The site on this bacterial ASCH domain-containing protein poses a problem of mixed chemistry. Its loops present basic side chains and backbone groups that need polar partners, alongside aromatic rings and prolines that offer nonpolar surface. The binder is an 84-residue miniprotein with three helices and a long, aspartate-rich loop. All structures and binding outcomes here are computed, and none is measured.

Target sequence: MKAITIWQPWGSAIAIEAKGYETRGWATSYRGPIAIHAAKRPYMNIIKALPADTQRLLQQLLNYEGEALPTGAVICTAELVNVWHIVYNPGTDIDKAKHIPIGAESLSKDKHAPDFHDYIVPTAQEIALGDWTPGRYAWELKNIKLLPEPIPAKGQQGLWNWEPPEEVLA

Starting binder: QRPVTEEEYAALLAELNAEIARLQAKYGLRDPDDDGDGDDDGDDFHEYLRRERDPEVREAYRQFLREREEAMREFYRKLEEARQ

The predicted pose of the binder on its target:
Amino acid sequence: MKAITIWQPWGSAIAIEAKGYETRGWATSYRGPIAIHAAKRPYMNIIKALPADTQRLLQQLLNYEGEALPTGAVICTAELVNVWHIVYNPGTDIDKAKHIPIGAESLSKDKHAPDFHDYIVPTAQEIALGDWTPGRYAWELKNIKLLPEPIPAKGQQGLWNWEPPEEVLA
Amino acid sequence: QRPVTEEEYAALLAELNAEIARLQAKYGLRDPDDDGDGDDDGDDFHEYLRRERDPEVREAYRQFLREREEAMREFYRKLEEARQ
Repeated sequence: MKAITIWQPWGSAIAIEAKGYETRGWATSYRGPIAIHAAKRPYMNIIKALPADTQRLLQQLLNYEGEALPTGAVICTAELVNVWHIVYNPGTDIDKAKHIPIGAESLSKDKHAPDFHDYIVPTAQEIALGDWTPGRYAWELKNIKLLPEPIPAKGQQGLWNWEPPEEVLA
Repeated sequence: QRPVTEEEYAALLAELNAEIARLQAKYGLRDPDDDGDGDDDGDDFHEYLRRERDPEVREAYRQFLREREEAMREFYRKLEEARQ
């Protein structure tokens, strides 16, 4: 199974479905099952550097002050269903916008589909929980399956191969 | 308004990415979204923990986030100008 290593708190935000897009500086043609590996790296200083509203949101969602987030382990599986190229929203008058307009375009290019996509605008929550800088990519994750217990594993860079126990494959 | 060409967009995007890289160097920051090797168990890991607890490192990250947002606003402004 393919796996990706994600710093906390972002890995746990995915596991509870608060974050549906993982933002990266690189794209992939891979689609299918993907394991979400929470990095071993400590996360508290990451959280404490965020805006106060985001810290309150993460405490409400994750209770990270009451219970330590899992680290150095695979915490859930998902389905990588699409990868989006982060662009701007061209229909927005940026001088009048209250927020910076951010949008993404699908890398799926089935030009024969009558619903050939073109565009999403992330929610304020997705923007708070990721890096939506134009030129980056948003990896769309669906069908989250939280593991009964985190499975210890050493993280690797990029999209790596993880050998799950048999019950994860079922 | 006219469509921005692929060349015009690529040039503006390259400027934004160069500015983000400059800000990362200015504040001594790594890109936290792309570090897949966070399972470091050596002396560098303990030094990393010490730096993460330093209030000056935390403040530098807050400043980086603010200046990154300013860089993104400038990118959008230039992109809209290119369309006029």

Each trial modifies the incumbent, the best design so far. The first is R83W, in helix 3, where the binder's arginine hydrogen-bonds to the backbone of target Pro90. The predicted binding verdict is unfavorable. The variant has no reliable pose, so the loss of that bond is only a possible cause.

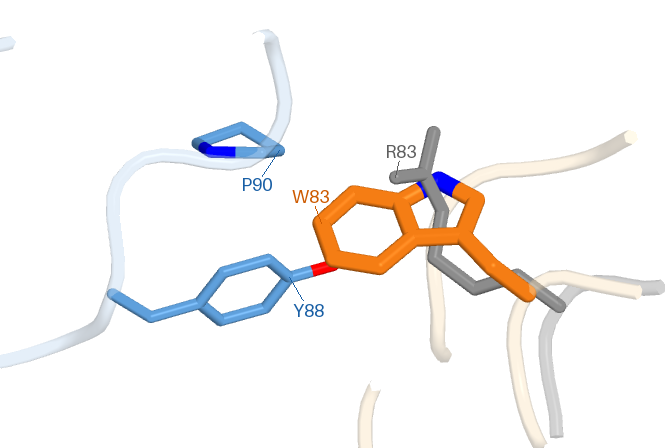
R83W is overlaid on the earlier pose near target Tyr88 and Pro90, with the old side chain gray, the new one orange and target residues blue. The close-ups each come from a single predicted structure, whose polar contacts are dashed; the discussion ignores those that don't recur across predictions.

R77M replaces a helix 3 arginine that only grazes target Ile94. The modelled interaction loses strength against the incumbent. The variant cannot be placed with confidence, and so faint an original contact does not explain the loss.

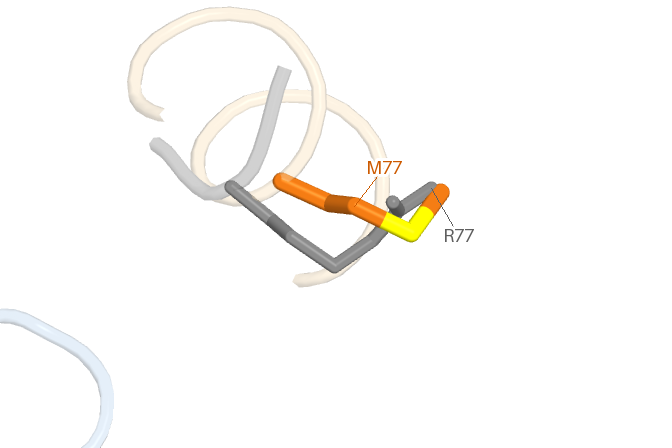
R77M is overlaid on the earlier pose, with no target residue close enough to draw.

G36D/L49F changes a loop glycine lying lightly against target Thr5, Gln156 and Gln157, and a helix 2 leucine resting on target Pro42. The prediction is impaired binding. No dependable pose emerges; either larger side chain might crowd the interface.

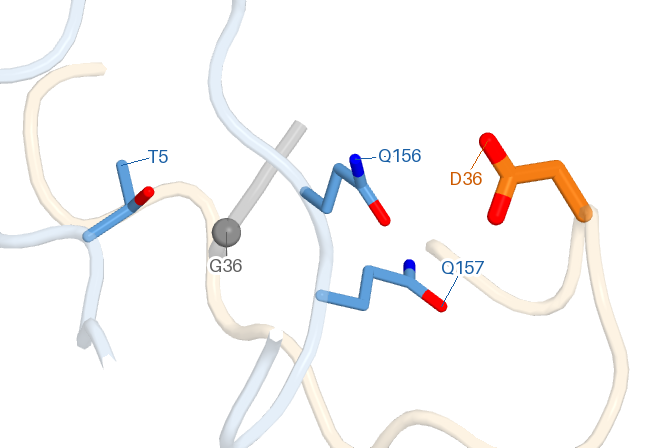
G36D is overlaid on the earlier pose beside target Thr5, Gln156 and Gln157.

L79Y replaces a helix 3 leucine that sits against target Tyr88. Per the model, binding moves upward, and this variant becomes the incumbent. The tyrosine keeps that contact and also reaches target Pro90, suggesting that a broad ring covers this patch better. The binder's loop gains contacts too, although its Tyr76 leaves target Ile94 and Pro101.

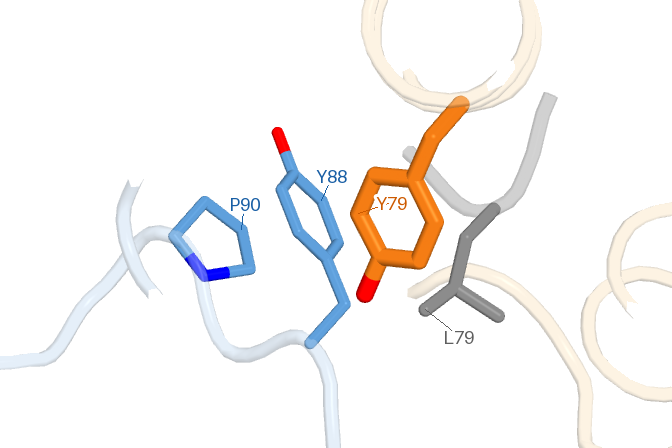
L79Y is shown with target Tyr88 and Pro90.

D35E/E80S alters a loop aspartate that lies against target Trp7 and bonds to it through the backbone, and a helix 3 glutamate hydrogen-bonded to target Tyr88. The computed verdict is strongly unfavorable. No trustworthy pose remains. Glutamate may be too long for the loop, or serine too short to reach its partner.

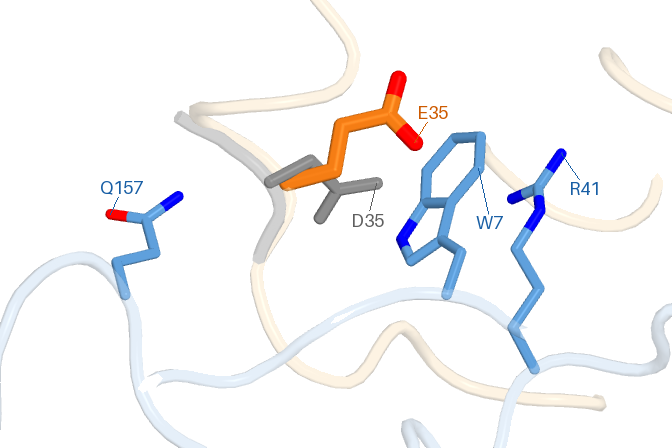
D35E is shown with target Trp7, Arg41 and Gln157.

In E52H/Y76W, the helix 2 glutamate being replaced touches target Pro42 and makes a backbone hydrogen bond to Asn45, while the helix 3 tyrosine nestles among target Tyr88, Ile100 and Ile102. The predicted interaction is far weaker than the incumbent's. The pose is uncertain, leaving lost negative charge and the bulk of tryptophan as untested explanations.

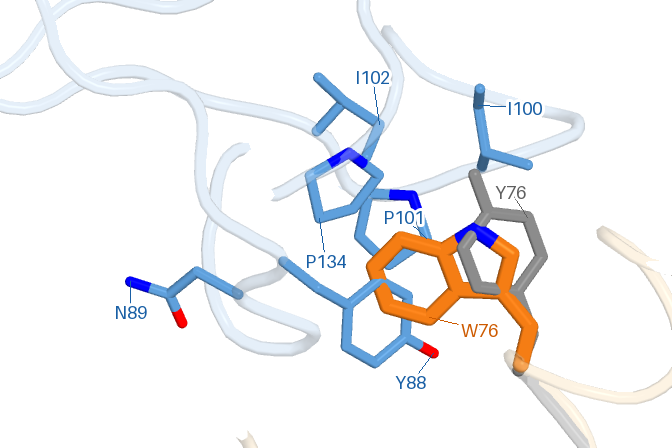
Y76W is overlaid on the earlier pose near target Tyr88, Ile100, Ile102 and Pro134.

L65S/E80R changes a helix 3 leucine touching target Ala49 and, again, the glutamate bonded to target Tyr88. The model reports severely impaired binding. It offers no reliable placement. Both trials that remove binder Glu80 fare badly, but neither isolates it, and serine here also sacrifices nonpolar surface.

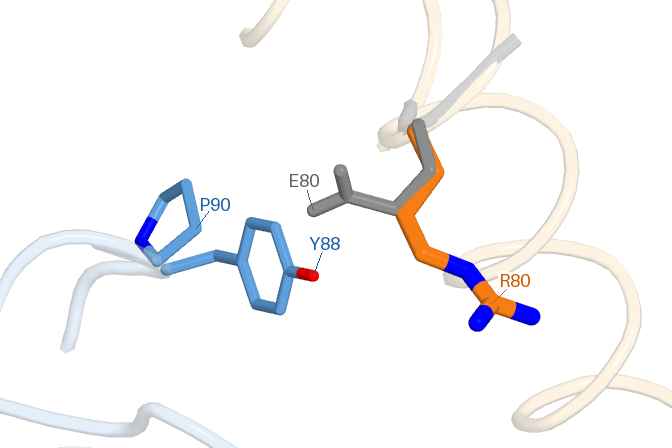
E80R is overlaid on the earlier pose beside target Tyr88 and Pro90.

R58L replaces a helix 3 arginine lying against target Asn45 and Lys48. Predicted binding rises, and the replacement is kept. Leucine retains both contacts and adds target Ala49, while binder Arg30 and Asp37 gain contacts with target Trp7 and Ala39, respectively. Leucine probably suits this target helix because it packs without bringing positive charge near the lysine.

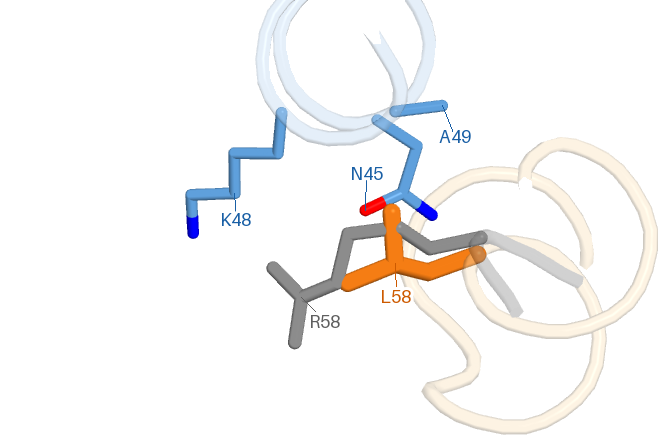
R58L is shown with target Asn45, Lys48 and Ala49.

N17K/F45Y changes a helix 1 asparagine that brushes target Pro134 and a helix 2 phenylalanine resting on target Lys40. The predicted verdict is favorable, so both carry forward. Binder Lys17 has no persistent contact and Tyr45 only skims the target lysine, although binder Arg83 now packs against target Pro90. These contacts do not clearly explain the gain.

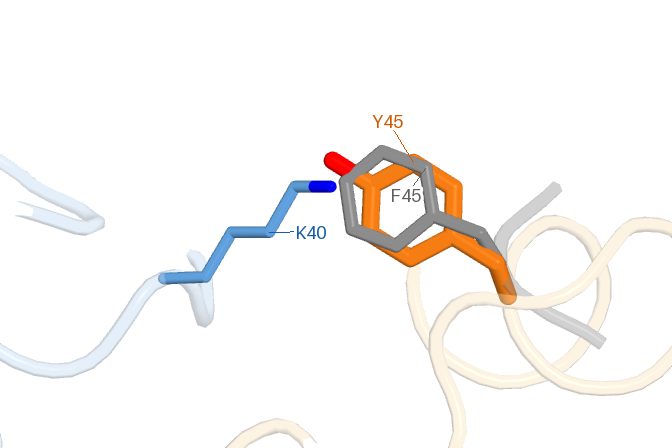
F45Y is shown with target Lys40.

D40W/Y79M replaces a loop aspartate salt-bridged to target Lys154 and the tyrosine spanning target Tyr88 and Pro90. The modelled interaction weakens relative to the incumbent. Tryptophan settles against target Lys40, and methionine holds only Tyr88. Losing either the charge pair or the proline contact could be responsible.

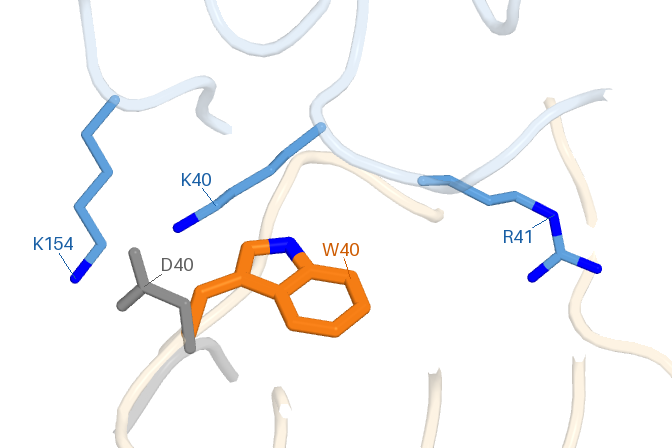
D40W is shown with target Lys40, Arg41 and Lys154.

R68Q/Y76K alters two helix 3 residues, an arginine salt-bridged to target Asp131 and a tyrosine now packed against target Tyr88. The model returns essentially unaltered binding, and the incumbent stays. Glutamine hydrogen-bonds to target Asp131 and Thr133, and lysine maintains the packing. Apparently both the salt bridge and the binder's ring are replaceable.

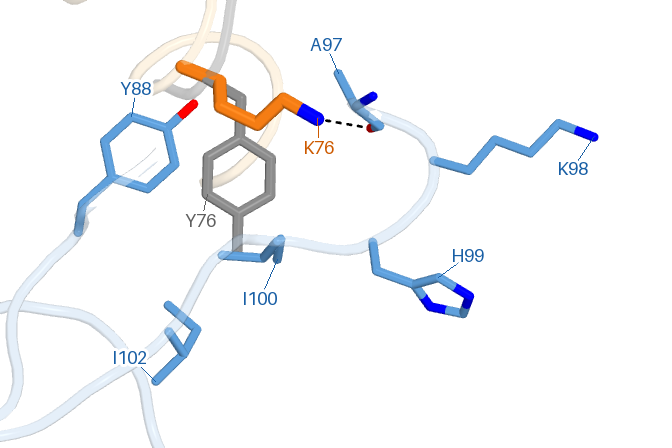
Y76K is shown with target residues including Tyr88, Ile100 and Ile102.

L13M/D37K changes a helix 1 leucine on target Pro134 and Gly135, and a loop aspartate that touches target Ala39 and bonds to the backbones of Lys40 and Gly155. Per the model, binding moves downward. Methionine keeps only the proline, while lysine abandons those backbone bonds for contact with target Gln157. A long cation is probably a poor substitute for a short hydrogen-bond acceptor, though methionine may contribute.

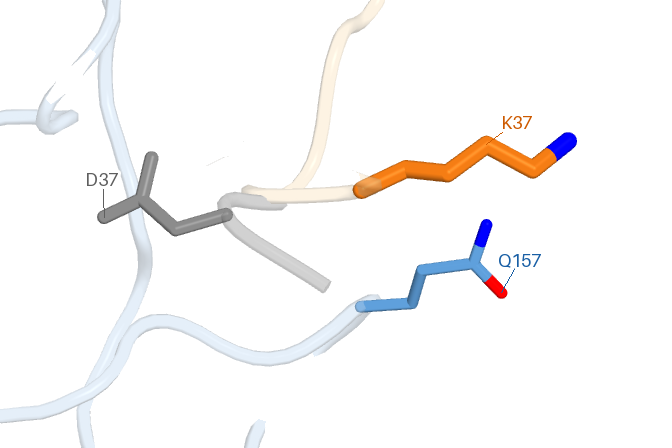
D37K is shown near target Gln157, with the old binder overlaid on the new pose.

P32M/Y61S replaces a loop proline against target Trp7 and a helix 3 tyrosine that hydrogen-bonds to target Arg41 and touches Asn45 and Ile46. The computed verdict is neutral, and neither is kept. Methionine just brushes the tryptophan, and serine scarcely reaches target Ala49. The pose shifts, and new contacts between binder Asp40 and target Gly155 may offset the losses.

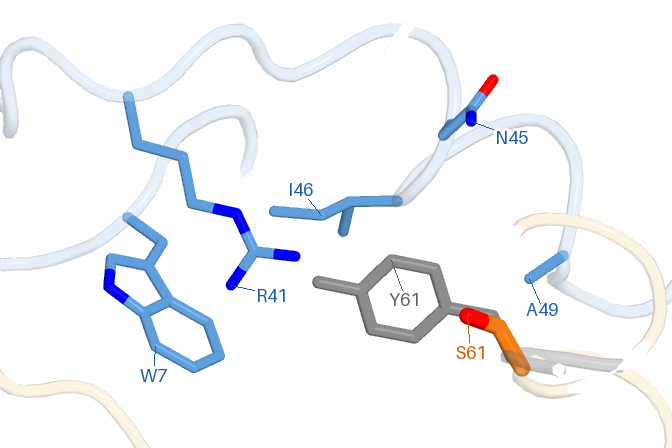
Y61S is shown with target Trp7, Arg41, Asn45, Ile46 and Ala49.

Y9W/Y45M changes a helix 1 tyrosine bonded to the backbone of target Tyr88 and the tyrosine skimming target Lys40. The predicted interaction loses a great deal of strength. Tryptophan rests on target Val87 and methionine on Lys40, but the hydrogen bond disappears, as do binder Asp33's backbone bonds to target Arg24 and Trp26. The added packing seemingly cannot repay these polar losses.

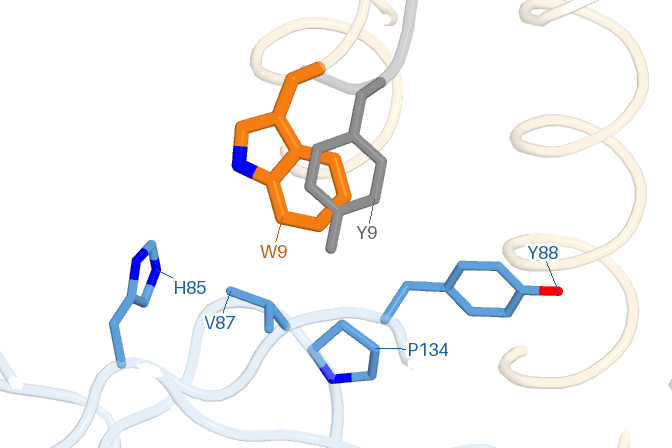
Y9W is shown with target His85, Val87, Tyr88 and Pro134.

Y9R/D31H replaces the same backbone-bonded tyrosine and a loop aspartate at the edge of target Trp7. The prediction is impaired binding. In a shifted pose, arginine touches target Val87 and pairs with Glu105, while histidine remains peripheral. Both replacements of binder Tyr9 forfeit its hydrogen bond, which suggests that it matters, though neither is tested alone.

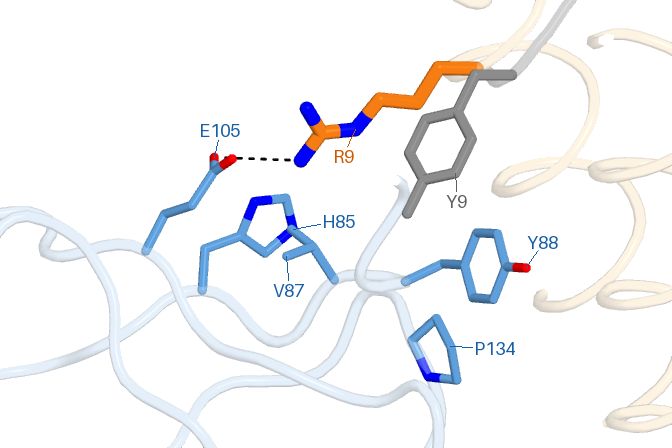
Y9R is shown with target residues including Val87, Tyr88 and Glu105.

M72A/Y79R alters a helix 3 methionine covering target Thr133 and Pro134, and the tyrosine on target Tyr88 and Pro90. Modelled binding falls sharply. Alanine touches target Ile100 instead, and arginine retains only Tyr88. Reduced packing against both target prolines is a plausible cause.

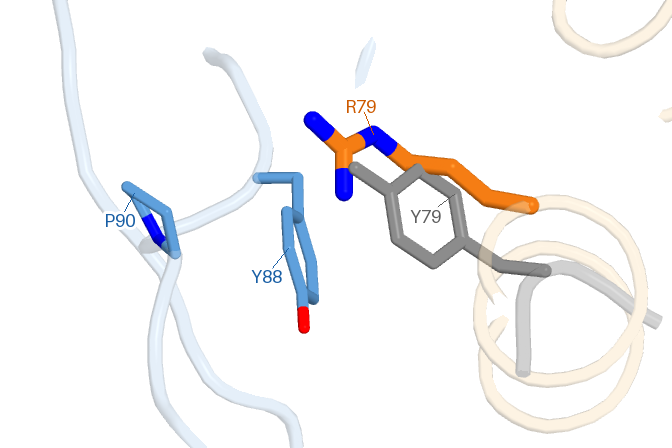
Y79R is shown with target Tyr88 and Pro90.

R68H/Y76R replaces the arginine paired with target Asp131 and the tyrosine beside target Tyr88. The predicted verdict is favorable, making this the incumbent. Histidine packs against target Thr133 and hydrogen-bonds to it, the new arginine lies against Tyr88, and binder Tyr9 adds packing there. A compact polar ring may suit the threonine, and a flat guanidinium group the aromatic ring, but the credit cannot be divided. Binder Glu80 loses its hydrogen bond, which therefore appears dispensable.

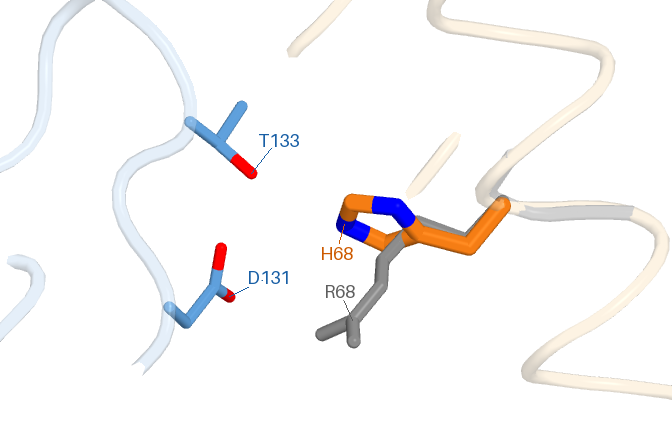
R68H is shown with target Asp131 and Thr133.

D33G/D34E changes adjacent loop residues. Binder Asp33 makes backbone-mediated hydrogen bonds with target Arg24, Gly25 and Trp26 and a salt bridge with Arg136; binder Asp34 bonds through its backbone to target Gln157. The computed interaction loses strength against the incumbent. Glutamate takes over target Gly25 and Arg136, but glycine makes only glancing contacts, and binder Arg30 and Asp35 release target Trp7. Restoring the charge pair is apparently insufficient when the surrounding network changes.

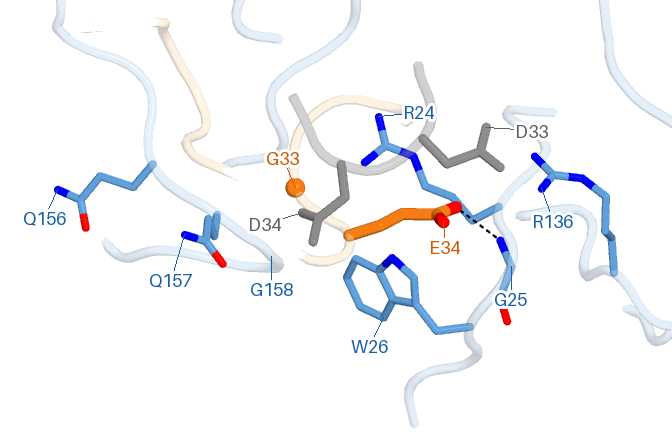
D33G/D34E is shown near target Arg24, Gly25, Trp26, Arg136 and Gln157, with the old binder overlaid on the new pose.

The best design overall carries N17K/F45Y/R58L/R68H/Y76R/L79Y. It is predicted to bind far better than the start, with a confidently modelled interface.

Final binder: QRPVTEEEYAALLAELKAEIARLQAKYGLRDPDDDGDGDDDGDDYHEYLRRERDPEVLEAYRQFLREHEEAMREFRRKYEEARQ

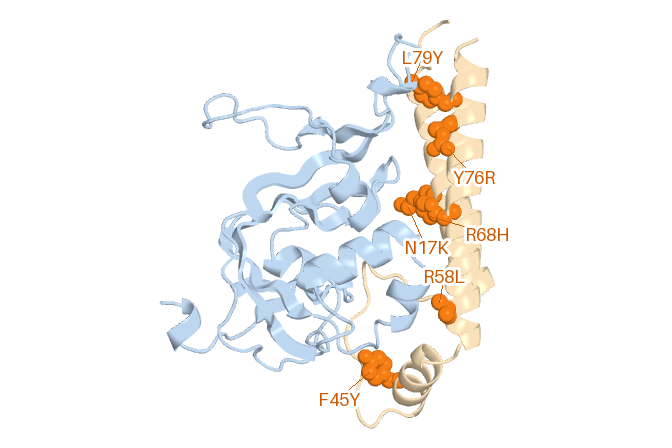
The final complex shows the target in pale blue, the binder in pale orange and side chains that differ from the start as orange spheres.

The predictions most clearly favor tyrosine at binder position 79, spanning target Tyr88 and Pro90, and leucine at 58, against target Asn45, Lys48 and Ala49; each is supported by a single replacement. Paired trials suggest keeping binder Tyr9 for its bond to the target backbone, and nonpolar Leu13 and Met72 around target Pro134. Binder position 68 appears to suit a hydrogen-bonding partner for target Thr133, and 76 accepts a long basic side chain against target Tyr88.

In the binder's loop, the predictions favor short acidic residues at 33, 35, 37 and 40, which meet the target's backbone, Trp7 and basic side chains. They disfavor replacing binder Arg83 with tryptophan or Arg77 with methionine, and they caution against combinations that uncover target Pro90 and Pro134 or trade hydrogen bonds to the target backbone for extra bulk.